# Mutating an antibody Fv against a TIGR03067 domain-containing protein

The starting design is an antibody Fv modelled against a TIGR03067 domain-containing protein from an Acidobacteriota bacterium. All structures and binding changes described here are computed, not measured.

Target: MRMKLPALVISLLLLNAALPEAQGEDHLQTLQGEWTVAAAEQRGQPFDAIVGGVLTITGDRFALLTATGNEFQGQIRIDATQSPAHLDFVHDDGVLWEAIYVAQADFFRLNYVEADAGTPRPTMFATTADTPGTVIVLQR

Starting design: VH: EVQLVQSGAEVKKPGSSVKVSCKASGYTSSVPKIHWVRQAPGQGLEWIGEIASTNGETKYNQKFKDRATLTVDKSTSTAYMELSSLRSEDTAVYYCARLRRSLLGDVLDVWGQGTLVTVSS VL: DIQMTQSPSSVSASVGDRVTITCKASQSIGNFFAWYQQKPGKSPKLLIYKTGSLASGVPSRFSDSGSGTDFTLTISSLQPEDFATYFCQQTKKLPFTFGGGTKVEIK

Folding the sequences together gives this model.
Amino acid sequence: MRMKLPALVISLLLLNAALPEAQGEDHLQTLQGEWTVAAAEQRGQPFDAIVGGVLTITGDRFALLTATGNEFQGQIRIDATQSPAHLDFVHDDGVLWEAIYVAQADFFRLNYVEADAGTPRPTMFATTADTPGTVIVLQR
Amino acid sequence: EVQLVQSGAEVKKPGSSVKVSCKASGYTSSVPKIHWVRQAPGQGLEWIGEIASTNGETKYNQKFKDRATLTVDKSTSTAYMELSSLRSEDTAVYYCARLRRSLLGDVLDVWGQGTLVTVSS
Amino acid sequence: DIQMTQSPSSVSASVGDRVTITCKASQSIGNFFAWYQQKPGKSPKLLIYKTGSLASGVPSRFSDSGSGTDFTLTISSLQPEDFATYFCQQTKKLPFTFGGGTKVEIK
Repeated sequence: MRMKLPALVISLLLLNAALPEAQGEDHLQTLQGEWTVAAAEQRGQPFDAIVGGVLTITGDRFALLTATGNEFQGQIRIDATQSPAHLDFVHDDGVLWEAIYVAQADFFRLNYVEADAGTPRPTMFATTADTPGTVIVLQR
Repeated sequence: EVQLVQSGAEVKKPGSSVKVSCKASGYTSSVPKIHWVRQAPGQGLEWIGEIASTNGETKYNQKFKDRATLTVDKSTSTAYMELSSLRSEDTAVYYCARLRRSLLGDVLDVWGQGTLVTVSS
Repeated sequence: DIQMTQSPSSVSASVGDRVTITCKASQSIGNFFAWYQQKPGKSPKLLIYKTGSLASGVPSRFSDSGSGTDFTLTISSLQPEDFATYFCQQTKKLPFTFGGGTKVEIK
């Protein structure tokens, strides 16, 4: 028995696929505001020293105040065409953090490395004893 | 991997100046900050100053502020330390080091190989 | 300036010994602190930063403890490659300042 998909179902699937603009709409807007570091991990271990830090995103700029009192600031760049999406922290002092991220209204997870030769951007939201990334979970 | 390669050893007379270079390689971005530290023979480490590669902003140890000049050439990824009015007490190995700003605090995580400057008559 | 007072100035020890080096800051530096190893004729090498964070490739026999003003580096079982000079450093406030160093020598 050969079953044909009705034209309406195909049109609805194409209409849903044609809404990738809604899926890709302003990832930058999703990140706007103030985020608190809730958890972190390095080398497969908890990294509790930074819990309670505050990341603020305003427009394309970020400001991070760590729990230890260090301040970081610069611009962010997003490439939402990647999976997971890419996020760069371009620090005013020239440091570059290359990250992957996922975010919703009250939840923001990233894994970053400080960019240098031979340290590729992370590809998953986990660390092991042998990987250089830092996973950070933020909430609000 | 990041490397800092310094210029070779120098022998100078008292009252002259020396300029040590520190070239960064292995970066995919600019070198953010370079610190300069010296070590007299058999002695500990003494901080000279820092320079931000992005805007050339400098901060100096008060001890050196009238004699030390830090510069950066972004096009070659090279930092320079010039020390004037040299004295025999300035005989030391001069190091450049990268400041890494991390979530845990600032550290000097990559050091150049050092440049021996000998000041003698 | 924040003064870093390091002791002892030297230690004579044998392979397998536990070695402890202390460093005291003249004012609180929280966790803005680092340890370096320097072998003769070489540049300093970062060992530990911000209490308990080992630099890449540093063996687990190195550990530190402390916060505020009093800091300790421990080598739990000294190996032949650990004979070197060790420096502490505060990173809280410019000028950065270093301890006077501790030379760990073969007994």

Numbering runs sequentially along each chain and follows no antibody scheme.

Most initial contact comes from heavy-chain CDR-H3. Its Leu103 nestles among target Ile50, Phe72, Trp97 and Tyr112, and its Leu104 leans on target Phe47. In the same loop, Arg101 lies against target Phe72 and hydrogen-bonds to the backbone of target Glu71, while Arg100 forms a salt bridge with target Glu114.

Elsewhere, heavy-chain Gly26 shares a backbone hydrogen bond with target Ala117, heavy-chain Thr54 touches target Asp93, and light-chain Phe32 rests on target Thr68 and Asn70. Each mutant is built on the parent, the best design so far.

## 1. Light-chain Phe32Leu

This CDR-L1 mutation replaces the ring resting on target Thr68 and Asn70. With Phe32Leu applied, predicted binding is roughly maintained, and the parent stays. Leucine only grazes target Thr68, so the ring's packing seems to contribute little in this setting.

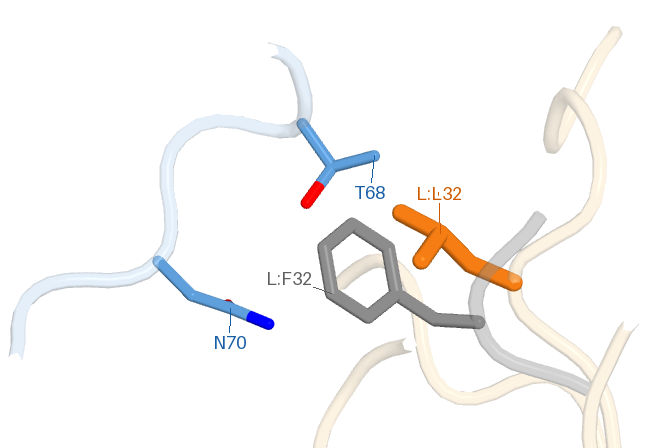
Light-chain Phe32Leu, with the old side chain in gray, the new one in orange, and target Thr68 and Asn70 in blue. Only one of the repeated predictions is pictured each time, with dashes for its possible hydrogen bonds; some don't hold up in repeat predictions, and the text doesn't count them.

## 2. Heavy-chain Ser29Phe + Asp106Asn

Ser29 in CDR-H1 brushes target Leu96, and Asp106 in CDR-H3 brushes target Asn70. The computed consequence of changing both is that binding worsens, and the pair is dropped. The mutant cannot be placed reliably, leaving it unclear whether added bulk, lost charge or both are responsible.

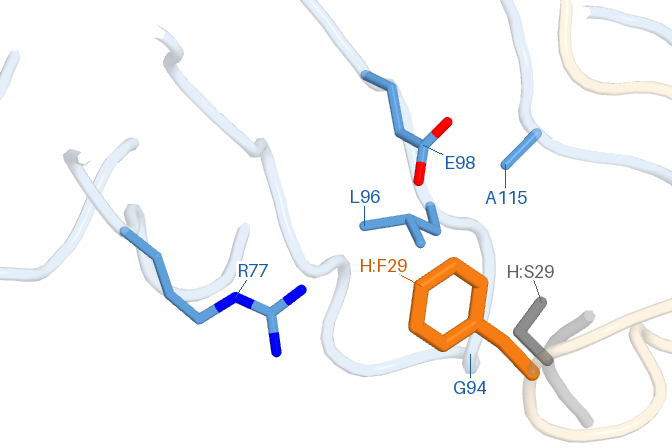
Heavy-chain Ser29Phe laid onto the parent's pose, near target Gly94, Leu96 and Glu98.

## 3. Heavy-chain Ser102Thr

Ser102 in CDR-H3 makes only glancing contact with target Asn70 and Phe72. Ser102Thr is flagged as probably tighter than the parent in the prediction, and it is carried forward. The residue's backbone now hydrogen-bonds to target Asn70. Threonine's extra methyl group may help settle the loop against this target strand.

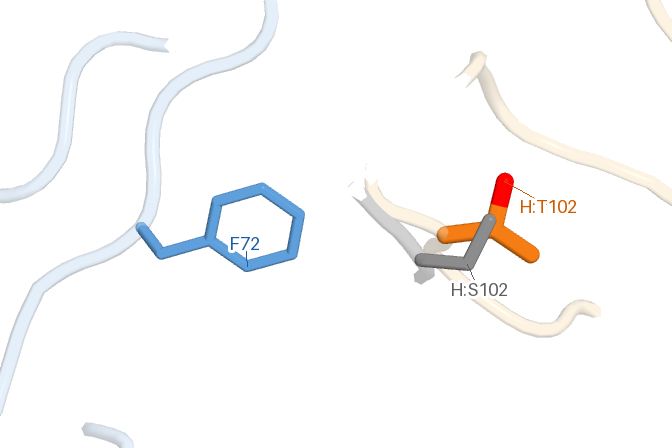
Heavy-chain Ser102Thr beside target Phe72.

## 4. Heavy-chain Arg101Tyr

In the new parent, Arg101 hydrogen-bonds to target Asn70 and the Glu71 backbone while lying against target Phe72. With Arg101Tyr in place, the Fv is expected to bind far worse, so arginine stays. No dependable pose emerges. A rigid phenol probably cannot reproduce arginine's flexible reach and multiple hydrogen-bond donors.

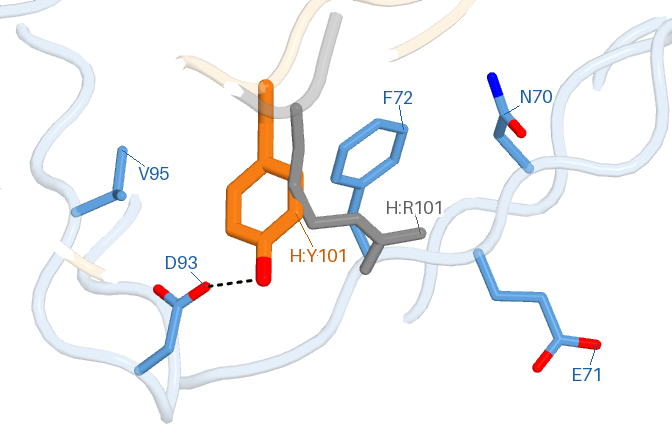
Heavy-chain Arg101Tyr with target Asn70, Glu71, Phe72, Asp93 and Val95.

## 5. Heavy-chain Thr102Glu

Thr102 holds target Asn70 through a backbone hydrogen bond. The thing to know about Thr102Glu is that it leaves the modelled interaction about as strong, and threonine is kept.

Glutamate preserves that bond, which needs no particular side-chain group. Heavy-chain Leu103 gains packing and a backbone hydrogen bond with target Thr66, and heavy-chain Leu104 gains a backbone bond to target Thr68. The contacts do not explain why these additions bring no benefit.

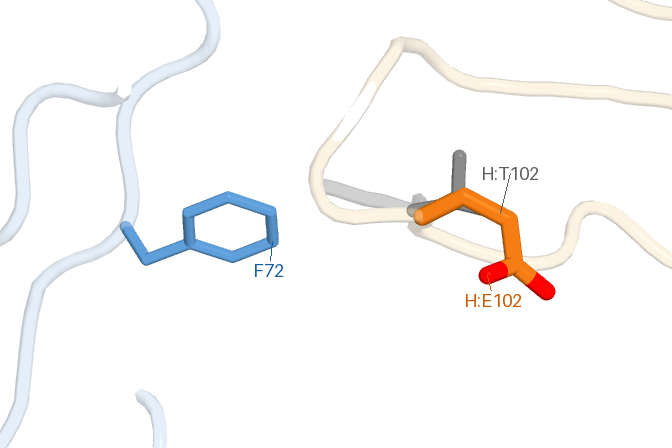
Heavy-chain Thr102Glu beside target Phe72.

## 6. Heavy-chain Arg101Gln

A neutral amide replaces the arginine spanning target Asn70, Glu71 and Phe72. For the Arg101Gln mutant, the computed interface is far weaker, and the parent stands. Its placement is uncertain. Glutamine can donate hydrogen bonds, but may be too short to make the same ones.

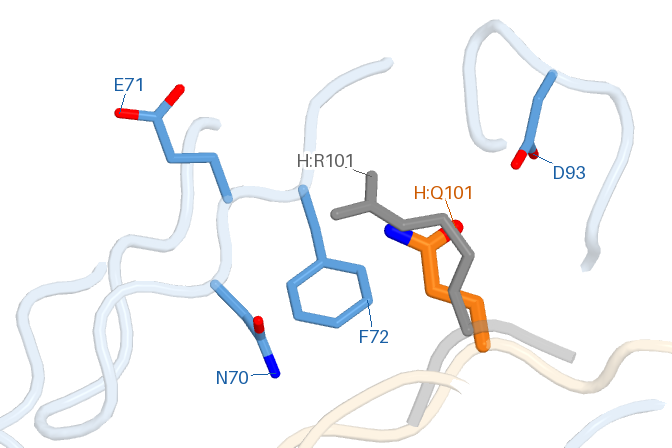
Heavy-chain Arg101Gln with target Asn70, Glu71, Phe72 and Asp93.

## 7. Heavy-chain Thr102Ser + light-chain Thr91Ile

Heavy-chain Thr102 bonds to target Asn70 through its backbone, while light-chain Thr91 in CDR-L3 has no consistent target contact. With both mutations applied, predicted binding is reduced, and neither is kept.

Heavy-chain Ser102 merely skims target Asn70 and Phe72, and light-chain Ile91 finds no lasting contact. The parent's hydrogen bond from heavy-chain Ser30 to the target Gly94 backbone also disappears. Reversing mutant 3 could account for the decline, though the isoleucine may contribute.

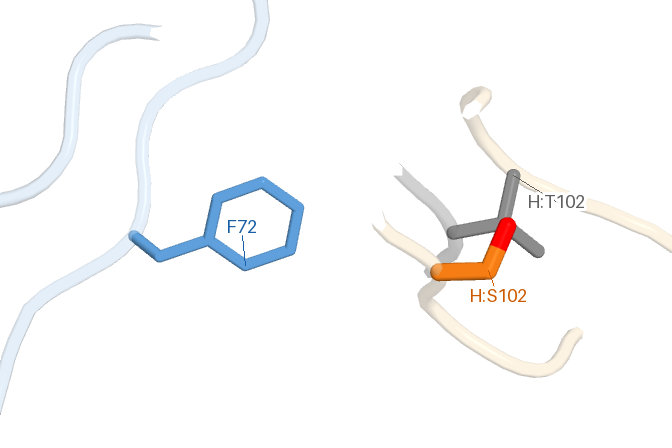
Heavy-chain Thr102Ser beside target Phe72.

## 8. Heavy-chain Asp106Thr

In this parent, Asp106 hydrogen-bonds to target Asn70. The modelled consequence of Asp106Thr is that binding holds, leaving the parent in place. Threonine hardly reaches target Asn70, and the bonds from heavy-chain Ser30 to target Gly94 and heavy-chain Thr102 to target Asn70 are lost. These polar contacts therefore appear dispensable here.

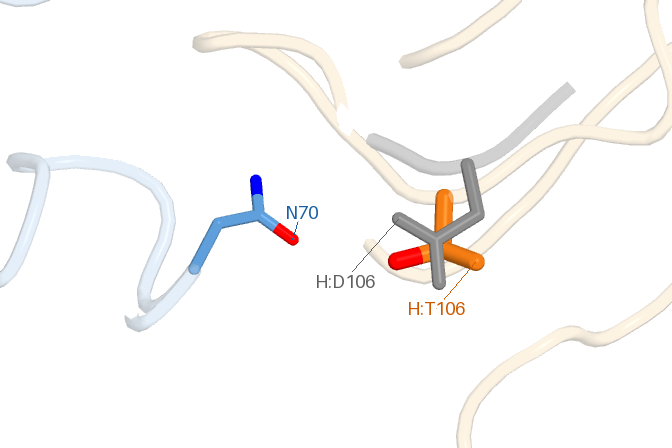
Heavy-chain Asp106Thr beside target Asn70.

## 9. Heavy-chain Leu103Ser

Leu103 sits among target Phe47, Ile50, Phe72, Trp97 and Tyr112, with its backbone bonded to target Thr68. Leu103Ser is flagged as far looser than the parent in the prediction and is discarded. No trustworthy pose remains. A small polar side chain would probably leave this largely aromatic pocket unfilled, giving up the benefit of burying nonpolar surface.

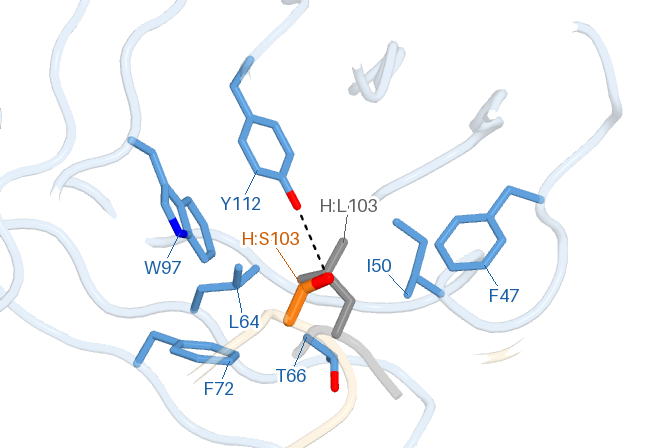
Heavy-chain Leu103Ser among target Phe47, Ile50, Leu64, Thr66, Phe72, Trp97 and Tyr112.

## 10. Heavy-chain Arg101Asn

Asparagine replaces the arginine that bonds to target Asn70 and Glu71 and covers target Phe72. With Arg101Asn in place, the Fv is predicted to bind much worse, and the parent is unchanged. The complex has no reliable arrangement. As with glutamine, a shorter neutral amide seems unable to stand in for arginine along this strand.

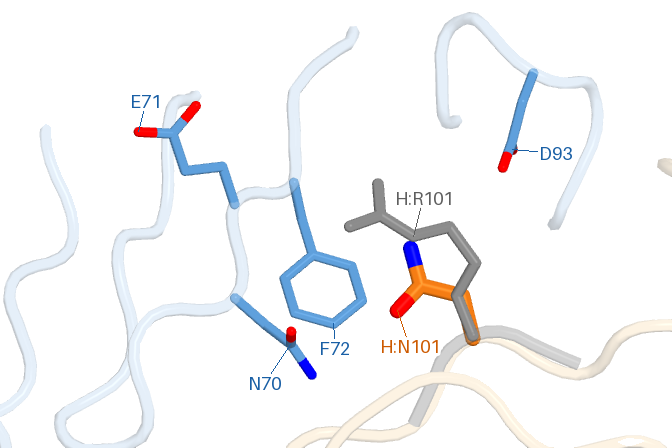
Heavy-chain Arg101Asn with target Asn70, Glu71, Phe72 and Asp93.

## 11. Heavy-chain Arg101Ser + light-chain Ser56Gln

Heavy-chain Arg101 engages target Asn70 through Phe72, whereas light-chain Ser56 in CDR-L2 makes no persistent contact. The thing to know about this pair is that it greatly weakens the computed interaction, so both are dropped. The pose is unresolved. Earlier mutants make arginine loss the likelier cause, but the two effects are not separated.

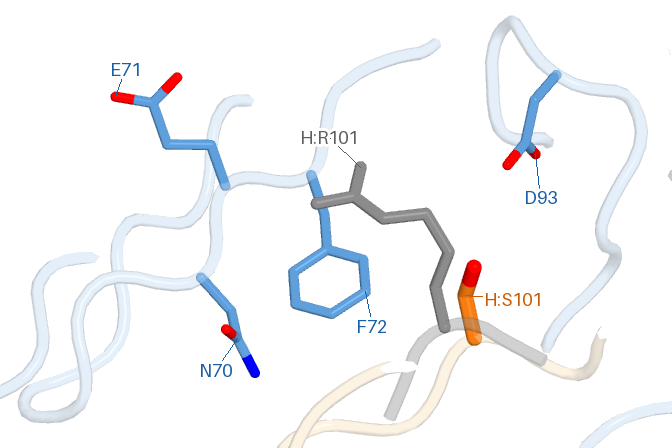
Heavy-chain Arg101Ser with target Asn70, Glu71, Phe72 and Asp93.

## 12. Heavy-chain Arg101His

An imidazole ring replaces the arginine lying along target Asn70, Glu71 and Phe72. For the Arg101His mutant, predicted binding is about the same, and arginine is retained.

Histidine packs against target Phe72, His91, Asp93, Val95 and Trp97 and hydrogen-bonds to that aspartate. Heavy-chain Thr28, Lys33 and Thr54 gain contact with target Ala117, Asp93 and Gly94, respectively. Meanwhile, heavy-chain Pro32 leaves target Val95, and heavy-chain Thr102 and Leu103 lose their backbone bonds to the target.

The new contacts plausibly offset the losses. Arginine is thus replaceable, perhaps because a compact polar ring fits a neighbouring site that tyrosine and the amides cannot use.

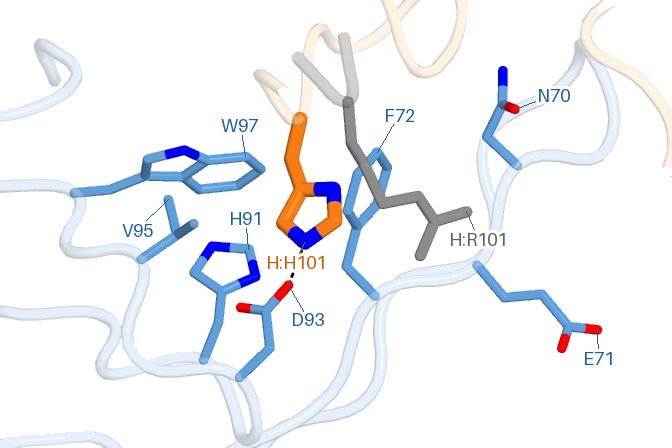
Heavy-chain Arg101His with target Asn70, Glu71, Phe72, His91, Asp93, Val95 and Trp97.

## 13. Light-chain Asn31Gly + Phe32Leu

In the parent's CDR-L1, Asn31 only grazes target Thr68, and Phe32 only grazes target Asn70. With Asn31Gly + Phe32Leu applied, modelled binding is enhanced, and this mutant becomes the parent.

Light-chain Gly31 forms a backbone-to-backbone hydrogen bond with target Thr68, and light-chain Leu32 fits against target Thr68, Gly69 and Asn70. Heavy-chain Leu103 and Leu104 gain the contacts with target Thr66 and Thr68 seen in mutant 5. Heavy-chain Ser30 loses its bond to target Gly94, and heavy-chain Arg100 loses its salt bridge to target Glu114.

Smaller side chains may let CDR-L1 approach more closely. Phe32Leu alone is neutral in the starting design, but Asn31Gly is untested alone, so the gain belongs to the pair.

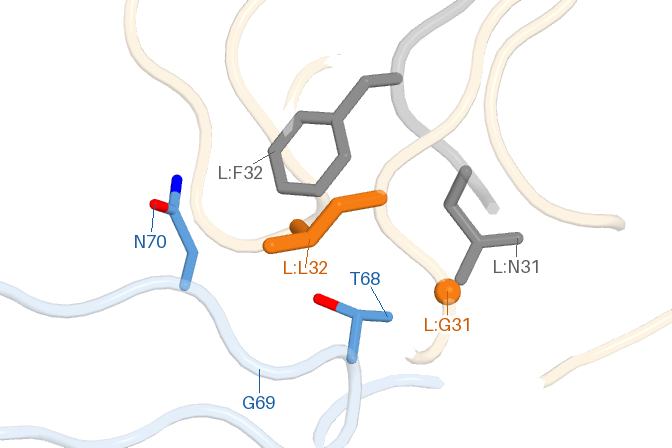
Light-chain Asn31Gly + Phe32Leu with target Thr68, Gly69 and Asn70.

## 14. Light-chain Ala55Pro

Ala55 in CDR-L2 has no stable contact with the target. The computed consequence of Ala55Pro is that binding improves, and the mutation joins the parent. Proline makes no stable contact either, so contacts do not explain the gain. Its ring might restrict the local backbone in a helpful way.

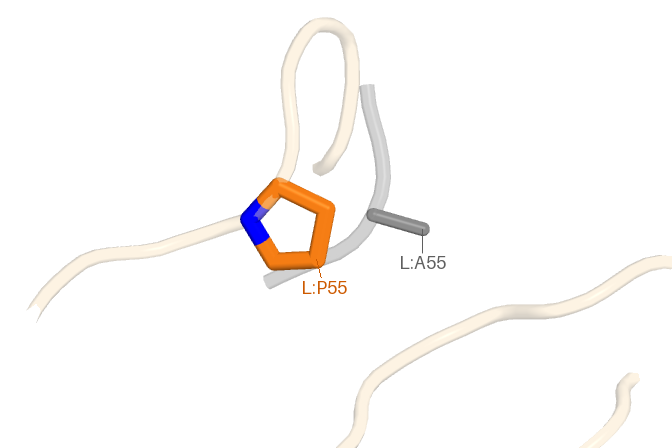
Light-chain Ala55Pro, with no target residue close enough to be drawn.

## 15. Heavy-chain Thr102Ser

Thr102, still bonded through its backbone to target Asn70, is now changed to serine alone. Thr102Ser is flagged as probably looser in the prediction, so threonine stays. Serine keeps the hydrogen bond, which therefore cannot explain the difference. Since glutamate matches threonine in mutant 5, a side chain larger than serine may be what helps.

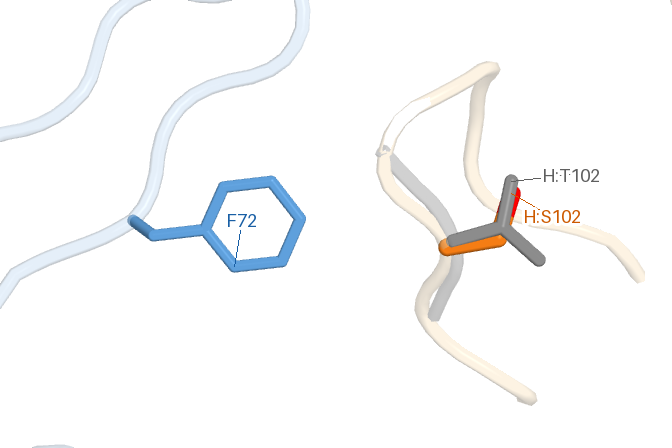
Heavy-chain Thr102Ser next to target Phe72.

## 16. Heavy-chain Ser29Asn

Ser29 in CDR-H1 now rests against target Asp116. With Ser29Asn in place, the Fv is expected to bind about equally well, and serine is kept. Asparagine holds no regular contact, suggesting that touching this target loop matters little.

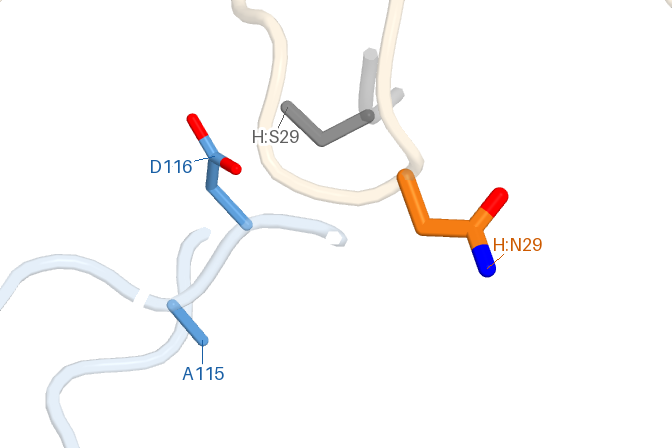
Heavy-chain Ser29Asn near target Ala115 and Asp116.

## The final design

The best design is mutant 14, carrying heavy-chain Ser102Thr and light-chain Asn31Gly + Phe32Leu + Ala55Pro. It is predicted to bind far better than the starting design, with a confidently modelled interface.

Final design: VH: EVQLVQSGAEVKKPGSSVKVSCKASGYTSSVPKIHWVRQAPGQGLEWIGEIASTNGETKYNQKFKDRATLTVDKSTSTAYMELSSLRSEDTAVYYCARLRRTLLGDVLDVWGQGTLVTVSS VL: DIQMTQSPSSVSASVGDRVTITCKASQSIGGLFAWYQQKPGKSPKLLIYKTGSLPSGVPSRFSDSGSGTDFTLTISSLQPEDFATYFCQQTKKLPFTFGGGTKVEIK

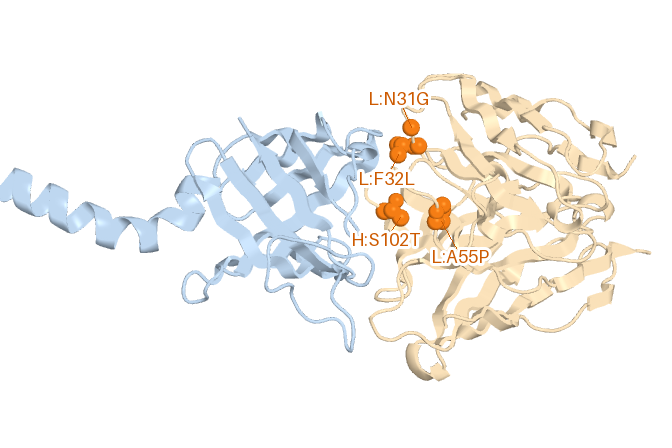
The final complex, with the target in pale blue, the Fv in pale orange, and side chains that differ from the start as orange spheres.

## What this target wants

The predictions favor a hydrophobic anchor in CDR-H3. Heavy-chain Leu103 fills the pocket formed by target Ile50, Thr66, Phe72, Trp97 and Tyr112. Heavy-chain Leu104 covers target Phe47 and Ala49, although no mutation tests its importance.

Along target Asn70 to Phe72, they favor arginine at heavy-chain 101, with histidine a comparable alternative that uses different contacts. Heavy-chain 102 suits threonine and tolerates glutamate. Against target Thr68 to Asn70, light-chain Gly31 and Leu32 are favored together, while proline at light-chain 55 appears to help indirectly.

The hydrogen bond from heavy-chain Asp106 and the contact from heavy-chain Ser29 each seem dispensable, although Ser29Phe + Asp106Asn is disfavored. The predictions also argue against serine at heavy-chain 102, and most strongly against serine at heavy-chain 103 and tyrosine, glutamine, asparagine or probably serine at heavy-chain 101.